# Side-chain changes in a minibinder against nitrogen regulatory protein P-II

The target was nitrogen regulatory protein P-II from Gammaproteobacteria.

Target sequence: MKLITALLHHVRVTAVIDALNDAGYRNLNLQDVKGTLKPLGDFELTYSSEARLVISEVQLSLPCEDSDVESITRIIREAGRIGNDVCGWVYVSAIEQALPIGGS

Starting sequence of the 75-residue minibinder: SELERRIAATKARMEPLEILHFRLDNILFEKGPSLSPEQRDALVDARDEAEDEIDSHHASLHQLKRALKREKAAQ

This is the structural model for those sequences.
Amino acid sequence: MKLITALLHHVRVTAVIDALNDAGYRNLNLQDVKGTLKPLGDFELTYSSEARLVISEVQLSLPCEDSDVESITRIIREAGRIGNDVCGWVYVSAIEQALPIGGS
Amino acid sequence: SELERRIAATKARMEPLEILHFRLDNILFEKGPSLSPEQRDALVDARDEAEDEIDSHHASLHQLKRALKREKAAQ
Repeated sequence: MKLITALLHHVRVTAVIDALNDAGYRNLNLQDVKGTLKPLGDFELTYSSEARLVISEVQLSLPCEDSDVESITRIIREAGRIGNDVCGWVYVSAIEQALPIGGS
Repeated sequence: SELERRIAATKARMEPLEILHFRLDNILFEKGPSLSPEQRDALVDARDEAEDEIDSHHASLHQLKRALKREKAAQ
């Protein structure tokens, strides 16, 4: 079992959610985050009252079966694209254990 | 169908606005500290205007998709 984690530019988040829902992937978690476009080691970024030095992003997460990873990552990368530049990332990680809260 | 065509046209109108918004974000992130306050405010205003227009198109897409679902359910 895998966890898919996507960092998306916020203008594309609705398109990604719609594409995942259309493909039957409806158990999504969303979190608003602030991101940077470059590694901080080369630049000192100051989060200030202006907040113009960071980019608004959405972190989307969903668990899936190993067999669904290729389909889900393809959907996210295609629907989340803005032009030709890198505008986000998709990470695939292993889930060692998943335990429901409730549901007996 | 006519609703499917309108959905595709709305998505096509959104794409250049999304590209503009992303490019303005990149300019503000990379060059913002070196810009005058007036230059930064102008770019922020342009980005905000693009975002408002994108949001308006999302609202239109929502209504068109609901109408399409109703049309298919009546067949």

All structures and shifts in binding described here were predicted, not measured.

## Round 1: L28W and V44D

Predicted binding of the L28W, V44D variant showed a loss relative to the starting design, which remained the lead. Binder L28, on helix 1, had grazed target R52 and L53, while V44, on helix 2, had rested against the same arginine. The variant could not be placed reliably on the target, so the effects of the bulky ring and the new charge could not be traced.

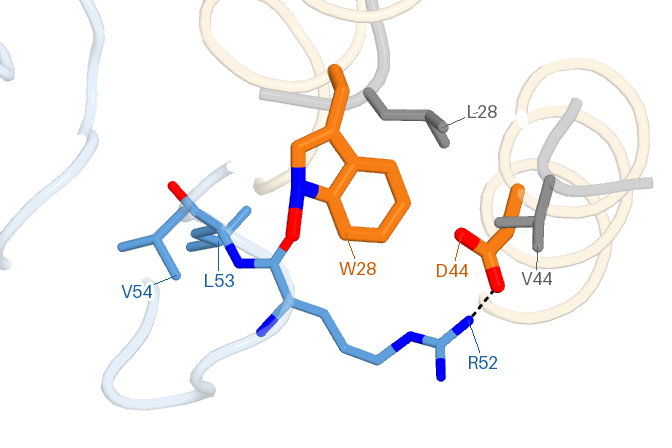
L28W and V44D beside target R52, L53 and V54, with old side chains in gray, new ones in orange and target residues in blue. The close-ups each come from a single predicted structure, whose polar contacts are dashed; only those that persist from model to model count as bonds in the text.

## Round 2: F29I, E30Y, D41E and E51S

With F29I, E30Y, D41E and E51S, modelled affinity was essentially unaltered, and the changes were not kept. Isoleucine at binder position 29 exchanged target T36 and L37 for L53 and V54, retaining I55. Binder Y30 added contact with target L37 and a hydrogen bond to the K38 backbone. On helix 2, S51 gave up target H10, and position 41 still had no steady partner. Gains and losses may have cancelled.

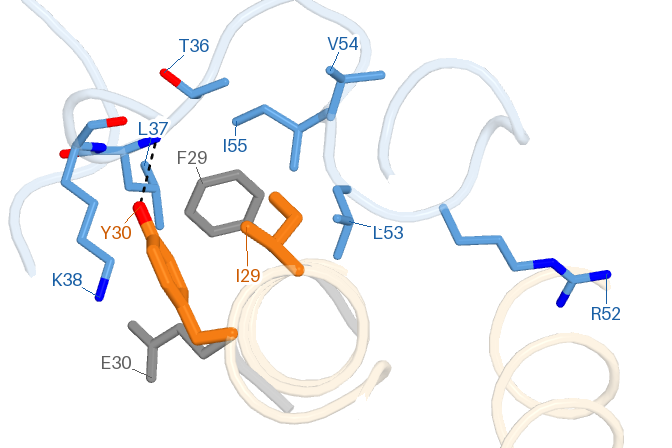
F29I and E30Y with target T36 to K38 and R52 to I55.

## Round 3: D25W and I54M

After D25W and I54M, computed binding persisted at about the same level, and the current lead stood. Binder D25 had hydrogen-bonded to target H9; tryptophan instead lay against target L37, K38 and L53 and bonded to the L53 backbone. Binder M54 reached target H9 as well as V11. The binder shifted, its R23 pairing with target D85 and its H21 leaving target H10 and V11, so one set of contacts apparently replaced another of similar worth.

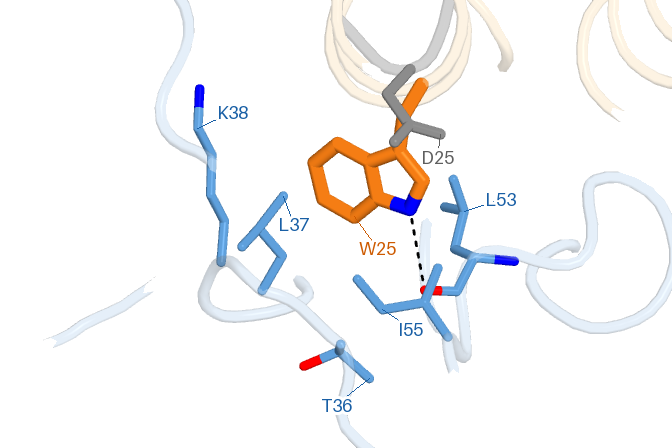
D25W near target L37, K38, L53 and I55, with the old binder laid onto the new pose.

## Round 4: F22Y and D55Q

For F22Y with D55Q, the predicted result was a gain in binding, and both were carried forward. Binder Y22 preserved the ring's contacts with target H9, I82 and C87 and added a hydrogen bond to the backbone of target V86. Position 55 made no lasting contact in either form, while binder E51 now hydrogen-bonded to target H10. A hydroxyl on an already seated ring was a plausible source of the gain, although the two changes were not separated.

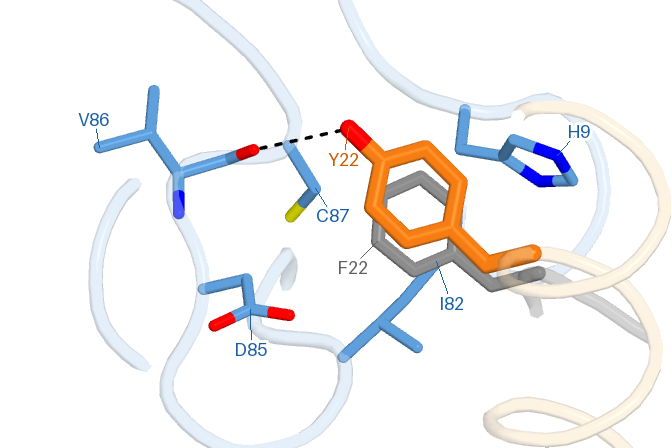
F22Y among target H9, I82, V86 and C87.

## Round 5: D25G, L28V and F29I

D25G, L28V and F29I compromised predicted affinity and were dropped. Glycine at binder position 25 removed the hydrogen bond to target H9 and the contact with target I55, and binder H21 also lost H9. Binder V28 still met target L53, while I29 moved from target T36 to V54 and I55. A looser hold on H9 may have mattered, as may glycine's poor support of a helix.

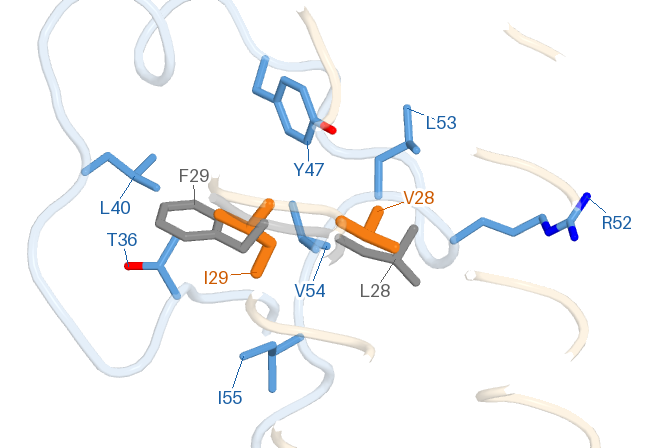
F29I and L28V with target T36, L53, V54 and I55.

## Round 6: E18D, H21N, Y22F and F29A

With E18D, H21N, Y22F and F29A, modelled binding deteriorated, leaving the current lead in place. The shorter acid at binder position 18 kept its salt bridge to target R12, but N21 lost target H9, and F22 lacked the hydroxyl to bond with target V86. Binder A29 touched target I55 instead of T36. On helix 2, D41 and V44 both parted from target R52. The cost could not be assigned to any one change.

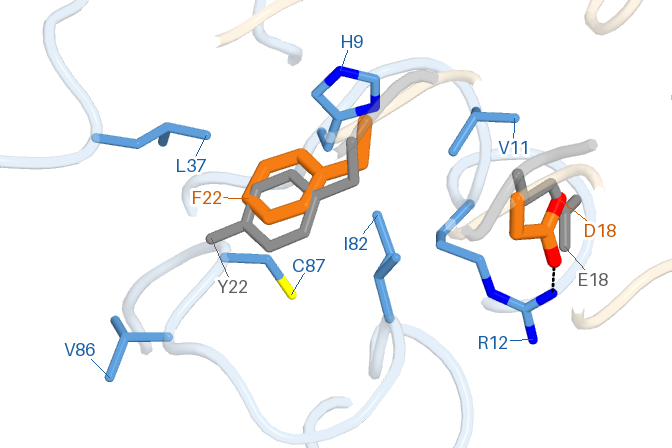
Y22F and E18D near target H9, V11, R12 and V86.

## Round 7: E30R and H58N

The E30R, H58N variant registered a computed gain in binding and became the current lead. Binder E30 had lacked a steady partner, whereas arginine lay along target K38 and formed a salt bridge with target E44. Its neighbour F29 picked up target Y47. On helix 2, N58 surrendered target T14 and only brushed V11. The long, positive side chain reaching an acidic partner therefore seemed the likelier contributor.

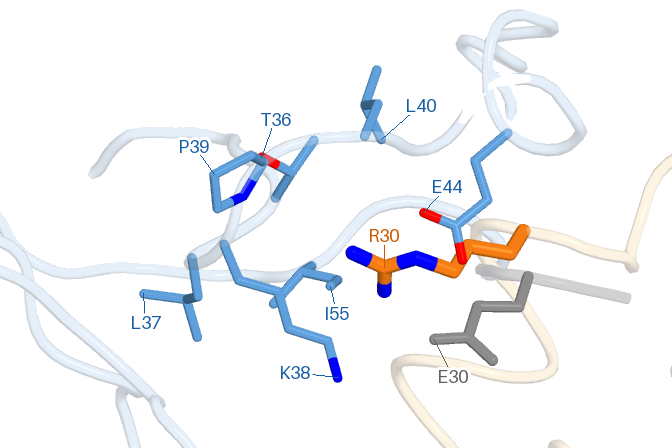
E30R with target K38, L40 and E44.

## Round 8: H21N, F29Q, I54L and K69Y

Expected affinity was reduced by H21N, F29Q, I54L and K69Y, and none was retained. The ring of binder F29 had contacted target T36, L40, Y47 and I55. Glutamine bonded to the target backbone at T36 and L53 but relinquished L40 and Y47. Binder N21 again lost target H9, L54 kept target V11, and Y69 found no partner. The new hydrogen bonds apparently did not repay the losses, which included binder D41's salt bridge to target R52.

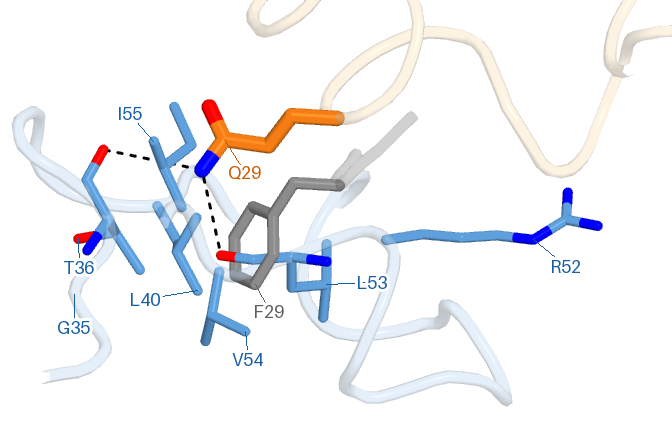
F29Q among target T36, L40, L53 and I55.

## Round 9: L28V and Q55D

Under L28V and Q55D, predicted binding deteriorated sharply, and the pair was discarded. The shorter binder V28 no longer reached target L53, and position 55 had no steady contact before or after. Elsewhere, binder H21, D25 and F29 lost target H9, I55 and Y47, respectively. Both new residues suit a helix less well than those they replaced, but the contacts did not fully explain so large a fall.

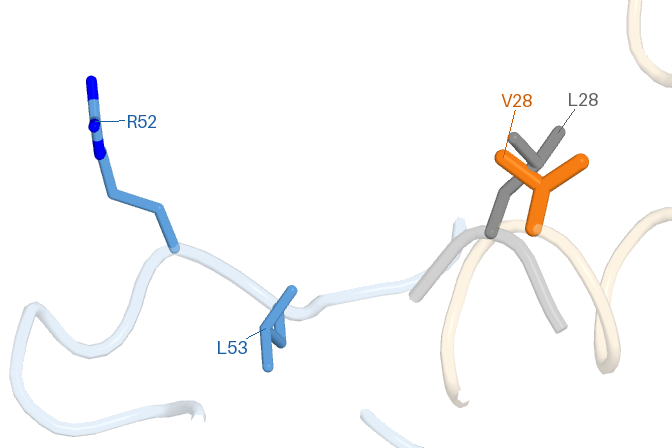
L28V beside target R52 and L53.

## Round 10: N26V, E51Y and S56G

For N26V, E51Y and S56G, the modelled result was a loss of binding relative to the current lead, which was kept. Binder Y51 traded a hydrogen bond to target H10 for packing across H10 and V11. Binder position 26 remained marginal and position 56 stayed clear of the target, while H21, L28 and F29 each lost a contact. Glycine may have loosened helix 2, so the tyrosine's own effect was unresolved.

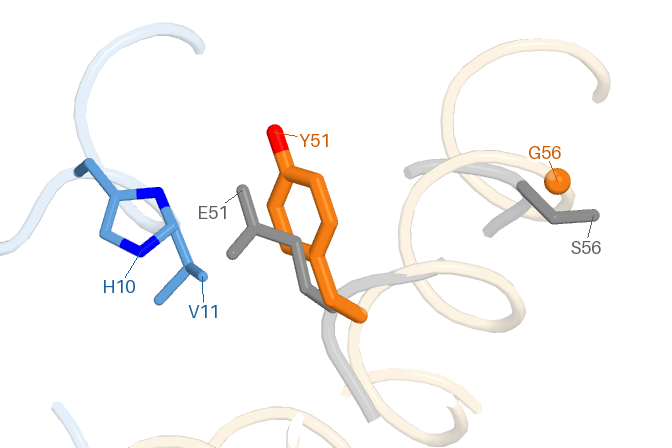
E51Y and S56G with target H10 and V11.

## Round 11: I19L, Y22F, D25Q and F29M

I19L, Y22F, D25Q and F29M severely compromised computed affinity and were set aside. In the current lead, binder I19 met target G83, Y22 and D25 hydrogen-bonded to target V86 and H9, and F29 lay against a patch including target L40 and Y47. No dependable bound arrangement emerged for the variant. Individually modest substitutions may together have disturbed too much of the binding face of helix 1.

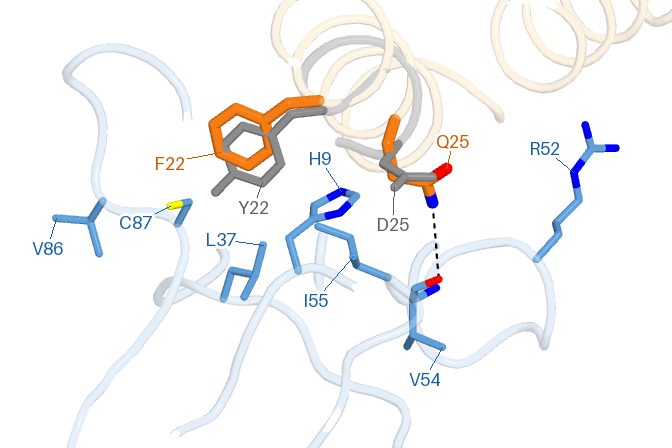
Y22F and D25Q with target H9, I55, V86 and C87.

## Round 12: E18Y, H21N, F29A and I54V

With E18Y, H21N, F29A and I54V, predicted binding improved, and all four entered the current lead. Binder Y18 lay against target V11 and R12 without the former salt bridge. Binder N21 and V54 both touched target V11, while A29 gave up nearly all the packing of the phenylalanine.

The binder also repositioned, bringing N58, H62 and K65 of helix 2 to target T14, D18 and D22 through packing, a hydrogen bond and a salt bridge, respectively. Binder R40 left the like-charged target R52. H21N and F29A had both appeared in losing variants, which suggested that their value depended on the accompanying changes and the pose.

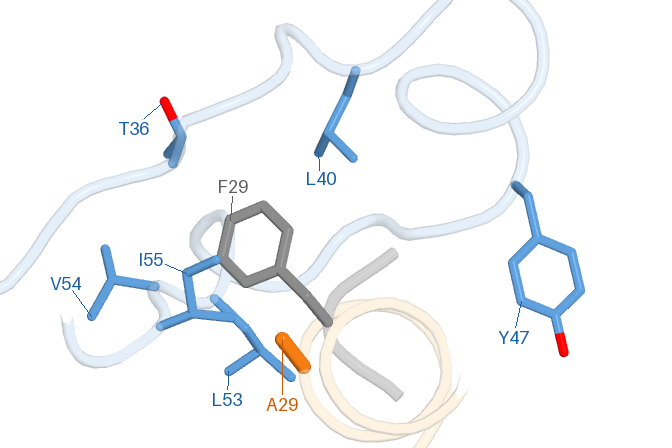
F29A with target T36, L40, Y47 and L53 to I55.

## Round 13: Y18E and S34K

The Y18E, S34K variant showed a large loss in modelled binding and was not adopted. Glutamate at binder position 18 restored the salt bridge to target R12, and binder K34 merely skimmed target F43. However, binder N21 lost target V11, and K65 lost its pairing with target D22. In this pose an aromatic ring at position 18 seemed worth more than a charge pair, although S34K could have shared the blame.

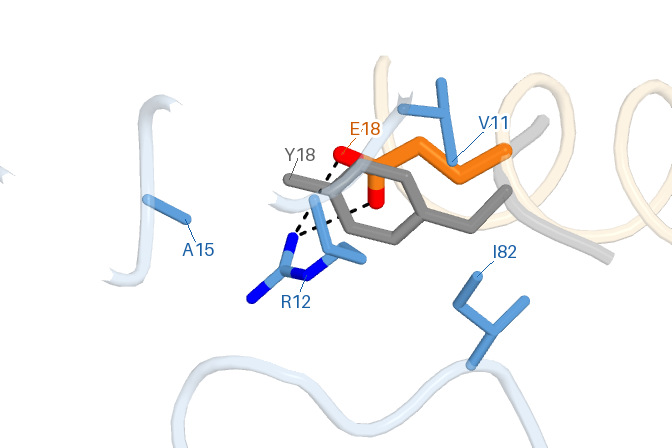
Y18E near target V11, R12, A15 and I82.

## Round 14: I19M, R30K and K65E

Predicted affinity was greatly weakened by I19M, R30K and K65E, so the current lead stayed. Binder I19 had rested on target G83, while R30 and K65 had formed salt bridges with target E44 and D22. The variant's placement was too uncertain to read contacts from. Reversing the charge opposite target D22 would be expected to cause repulsion, one possible reason for the fall.

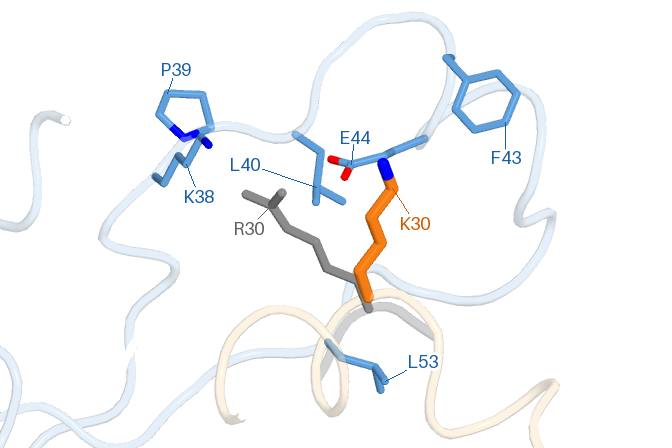
R30K near target K38, L40 and E44, with the variant laid onto the earlier design's pose.

## Round 15: Y18V, R30K, P33Y and V54I

After Y18V, R30K, P33Y and V54I, computed binding fell steeply, and the set was rejected. Binder K30 touched target L37 but lost L40 and the bridge to E44, so positive charge alone did not preserve the arginine's role. Binder V18 exchanged target V11 for I82, I54 scarcely reached V11, and Y33 lost the proline's contact with target E50. The bridge from binder K65 to target D22 also disappeared, spreading the losses over both helices.

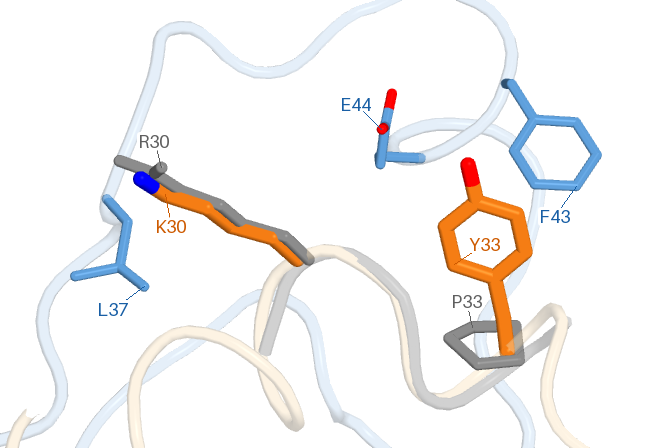
R30K and P33Y near target L37, F43 and E44, with the old binder laid onto the new pose.

## Round 16: Y22G, A29R and E51L

For Y22G, A29R and E51L, the prediction was a heavy loss of binding, and the current lead was unchanged. Glycine deleted the binder ring that had met target H9, I82 and C87. Arginine put bulk and charge where alanine had skirted target L53 to I55, and leucine could not reproduce the hydrogen bond to target H10. Any of these might have hurt, but no reliable complex was obtained to distinguish them.

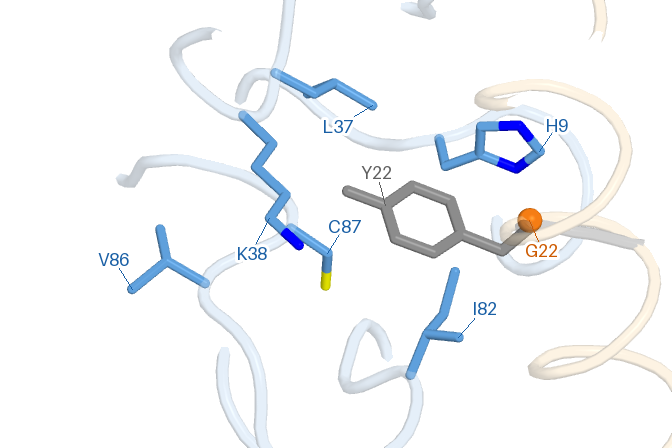
Y22G near target H9, I82 and C87, with the variant laid onto the earlier design's pose.

## Round 17: Y18E and Y22F

Y18E with Y22F markedly compromised modelled affinity, and neither was kept. Binder E18 again paired with target R12, while F22 retained the ring's contacts and added target L37. The current lead's Y22 no longer showed a hydrogen bond to target V86, so the contacts offered little explanation. The change shared with round 13 pointed toward the loss of Y18, without isolating it.

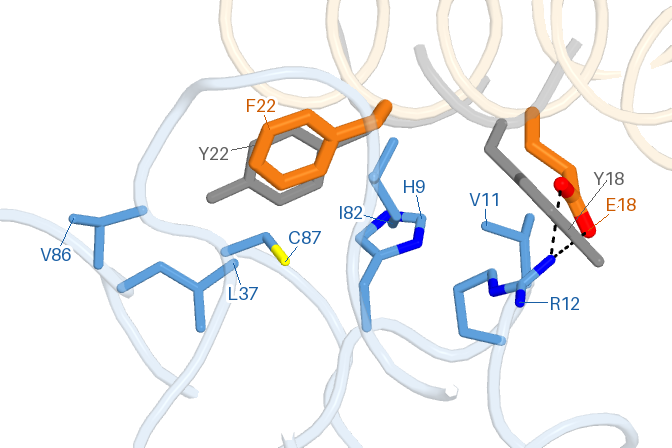
Y22F and Y18E with target H9, V11, R12, I82 and C87.

## Round 18: N26H, E51Y and K72R

With N26H, E51Y and K72R, predicted binding improved over the current lead, and all three were kept. Binder N26 had hardly reached target I55, whereas histidine settled against both L37 and I55. Binder Y51 covered target H10 and V11 in place of a hydrogen bond, and R72 made no steady contact. Binder A29 gained a backbone-to-backbone hydrogen bond with target L53, and the charge of R30 no longer crowded that of target K38. The two rings plausibly extended the packed surface, though round 10 had shown that E51Y did not guarantee a gain.

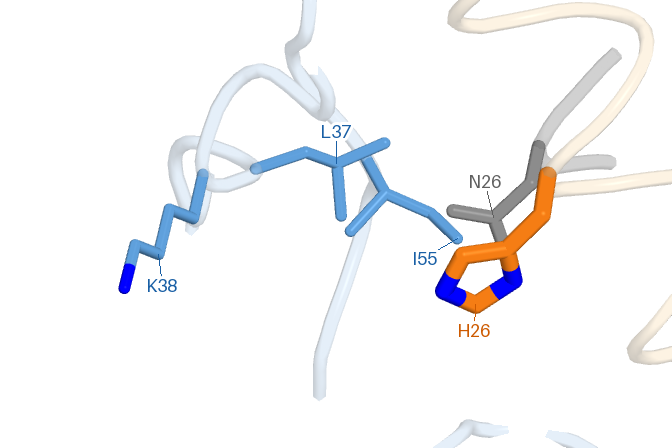
N26H beside target L37, K38 and I55.

## The resulting design

The round 18 variant was the best overall, with a confidently modelled interface and far better predicted binding than the start. It carried E18Y, H21N, F22Y, N26H, F29A, E30R, E51Y, I54V, D55Q, H58N and K72R.

Final sequence: SELERRIAATKARMEPLYILNYRLDHILARKGPSLSPEQRDALVDARDEAYDEVQSHNASLHQLKRALKRERAAQ

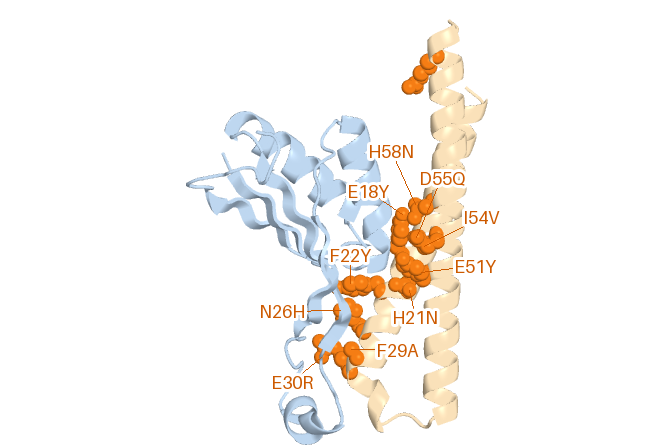
The whole final complex, with the target in pale blue, the binder in pale orange and side chains that differ from the start as orange spheres.

## What the predictions favored against this target

No change was tested alone, so these preferences were inferred from combinations. On binder helix 1, the predictions favored tyrosine at 18 against target V11 and R12, tyrosine at 22 against target H9, I82 and C87, histidine at 26 against target L37 and I55, and arginine at 30 paired with target E44. Between them, binder I19 met target G83, D25 hydrogen-bonded to target H9, and a small residue sufficed at 29 in the final pose.

On helix 2, they favored an aromatic ring at 51 and a compact hydrophobic residue at 54 around target H10 and V11. Polar residues followed, with binder N58 at target T14, H62 hydrogen-bonded to target D18, and positive K65 opposite target D22.

The predictions disfavored combinations that replaced binder Y18 with glutamate or valine, put glycine at 22 or 25, shortened L28 to valine, exchanged R30 for lysine, or placed an acid at 65.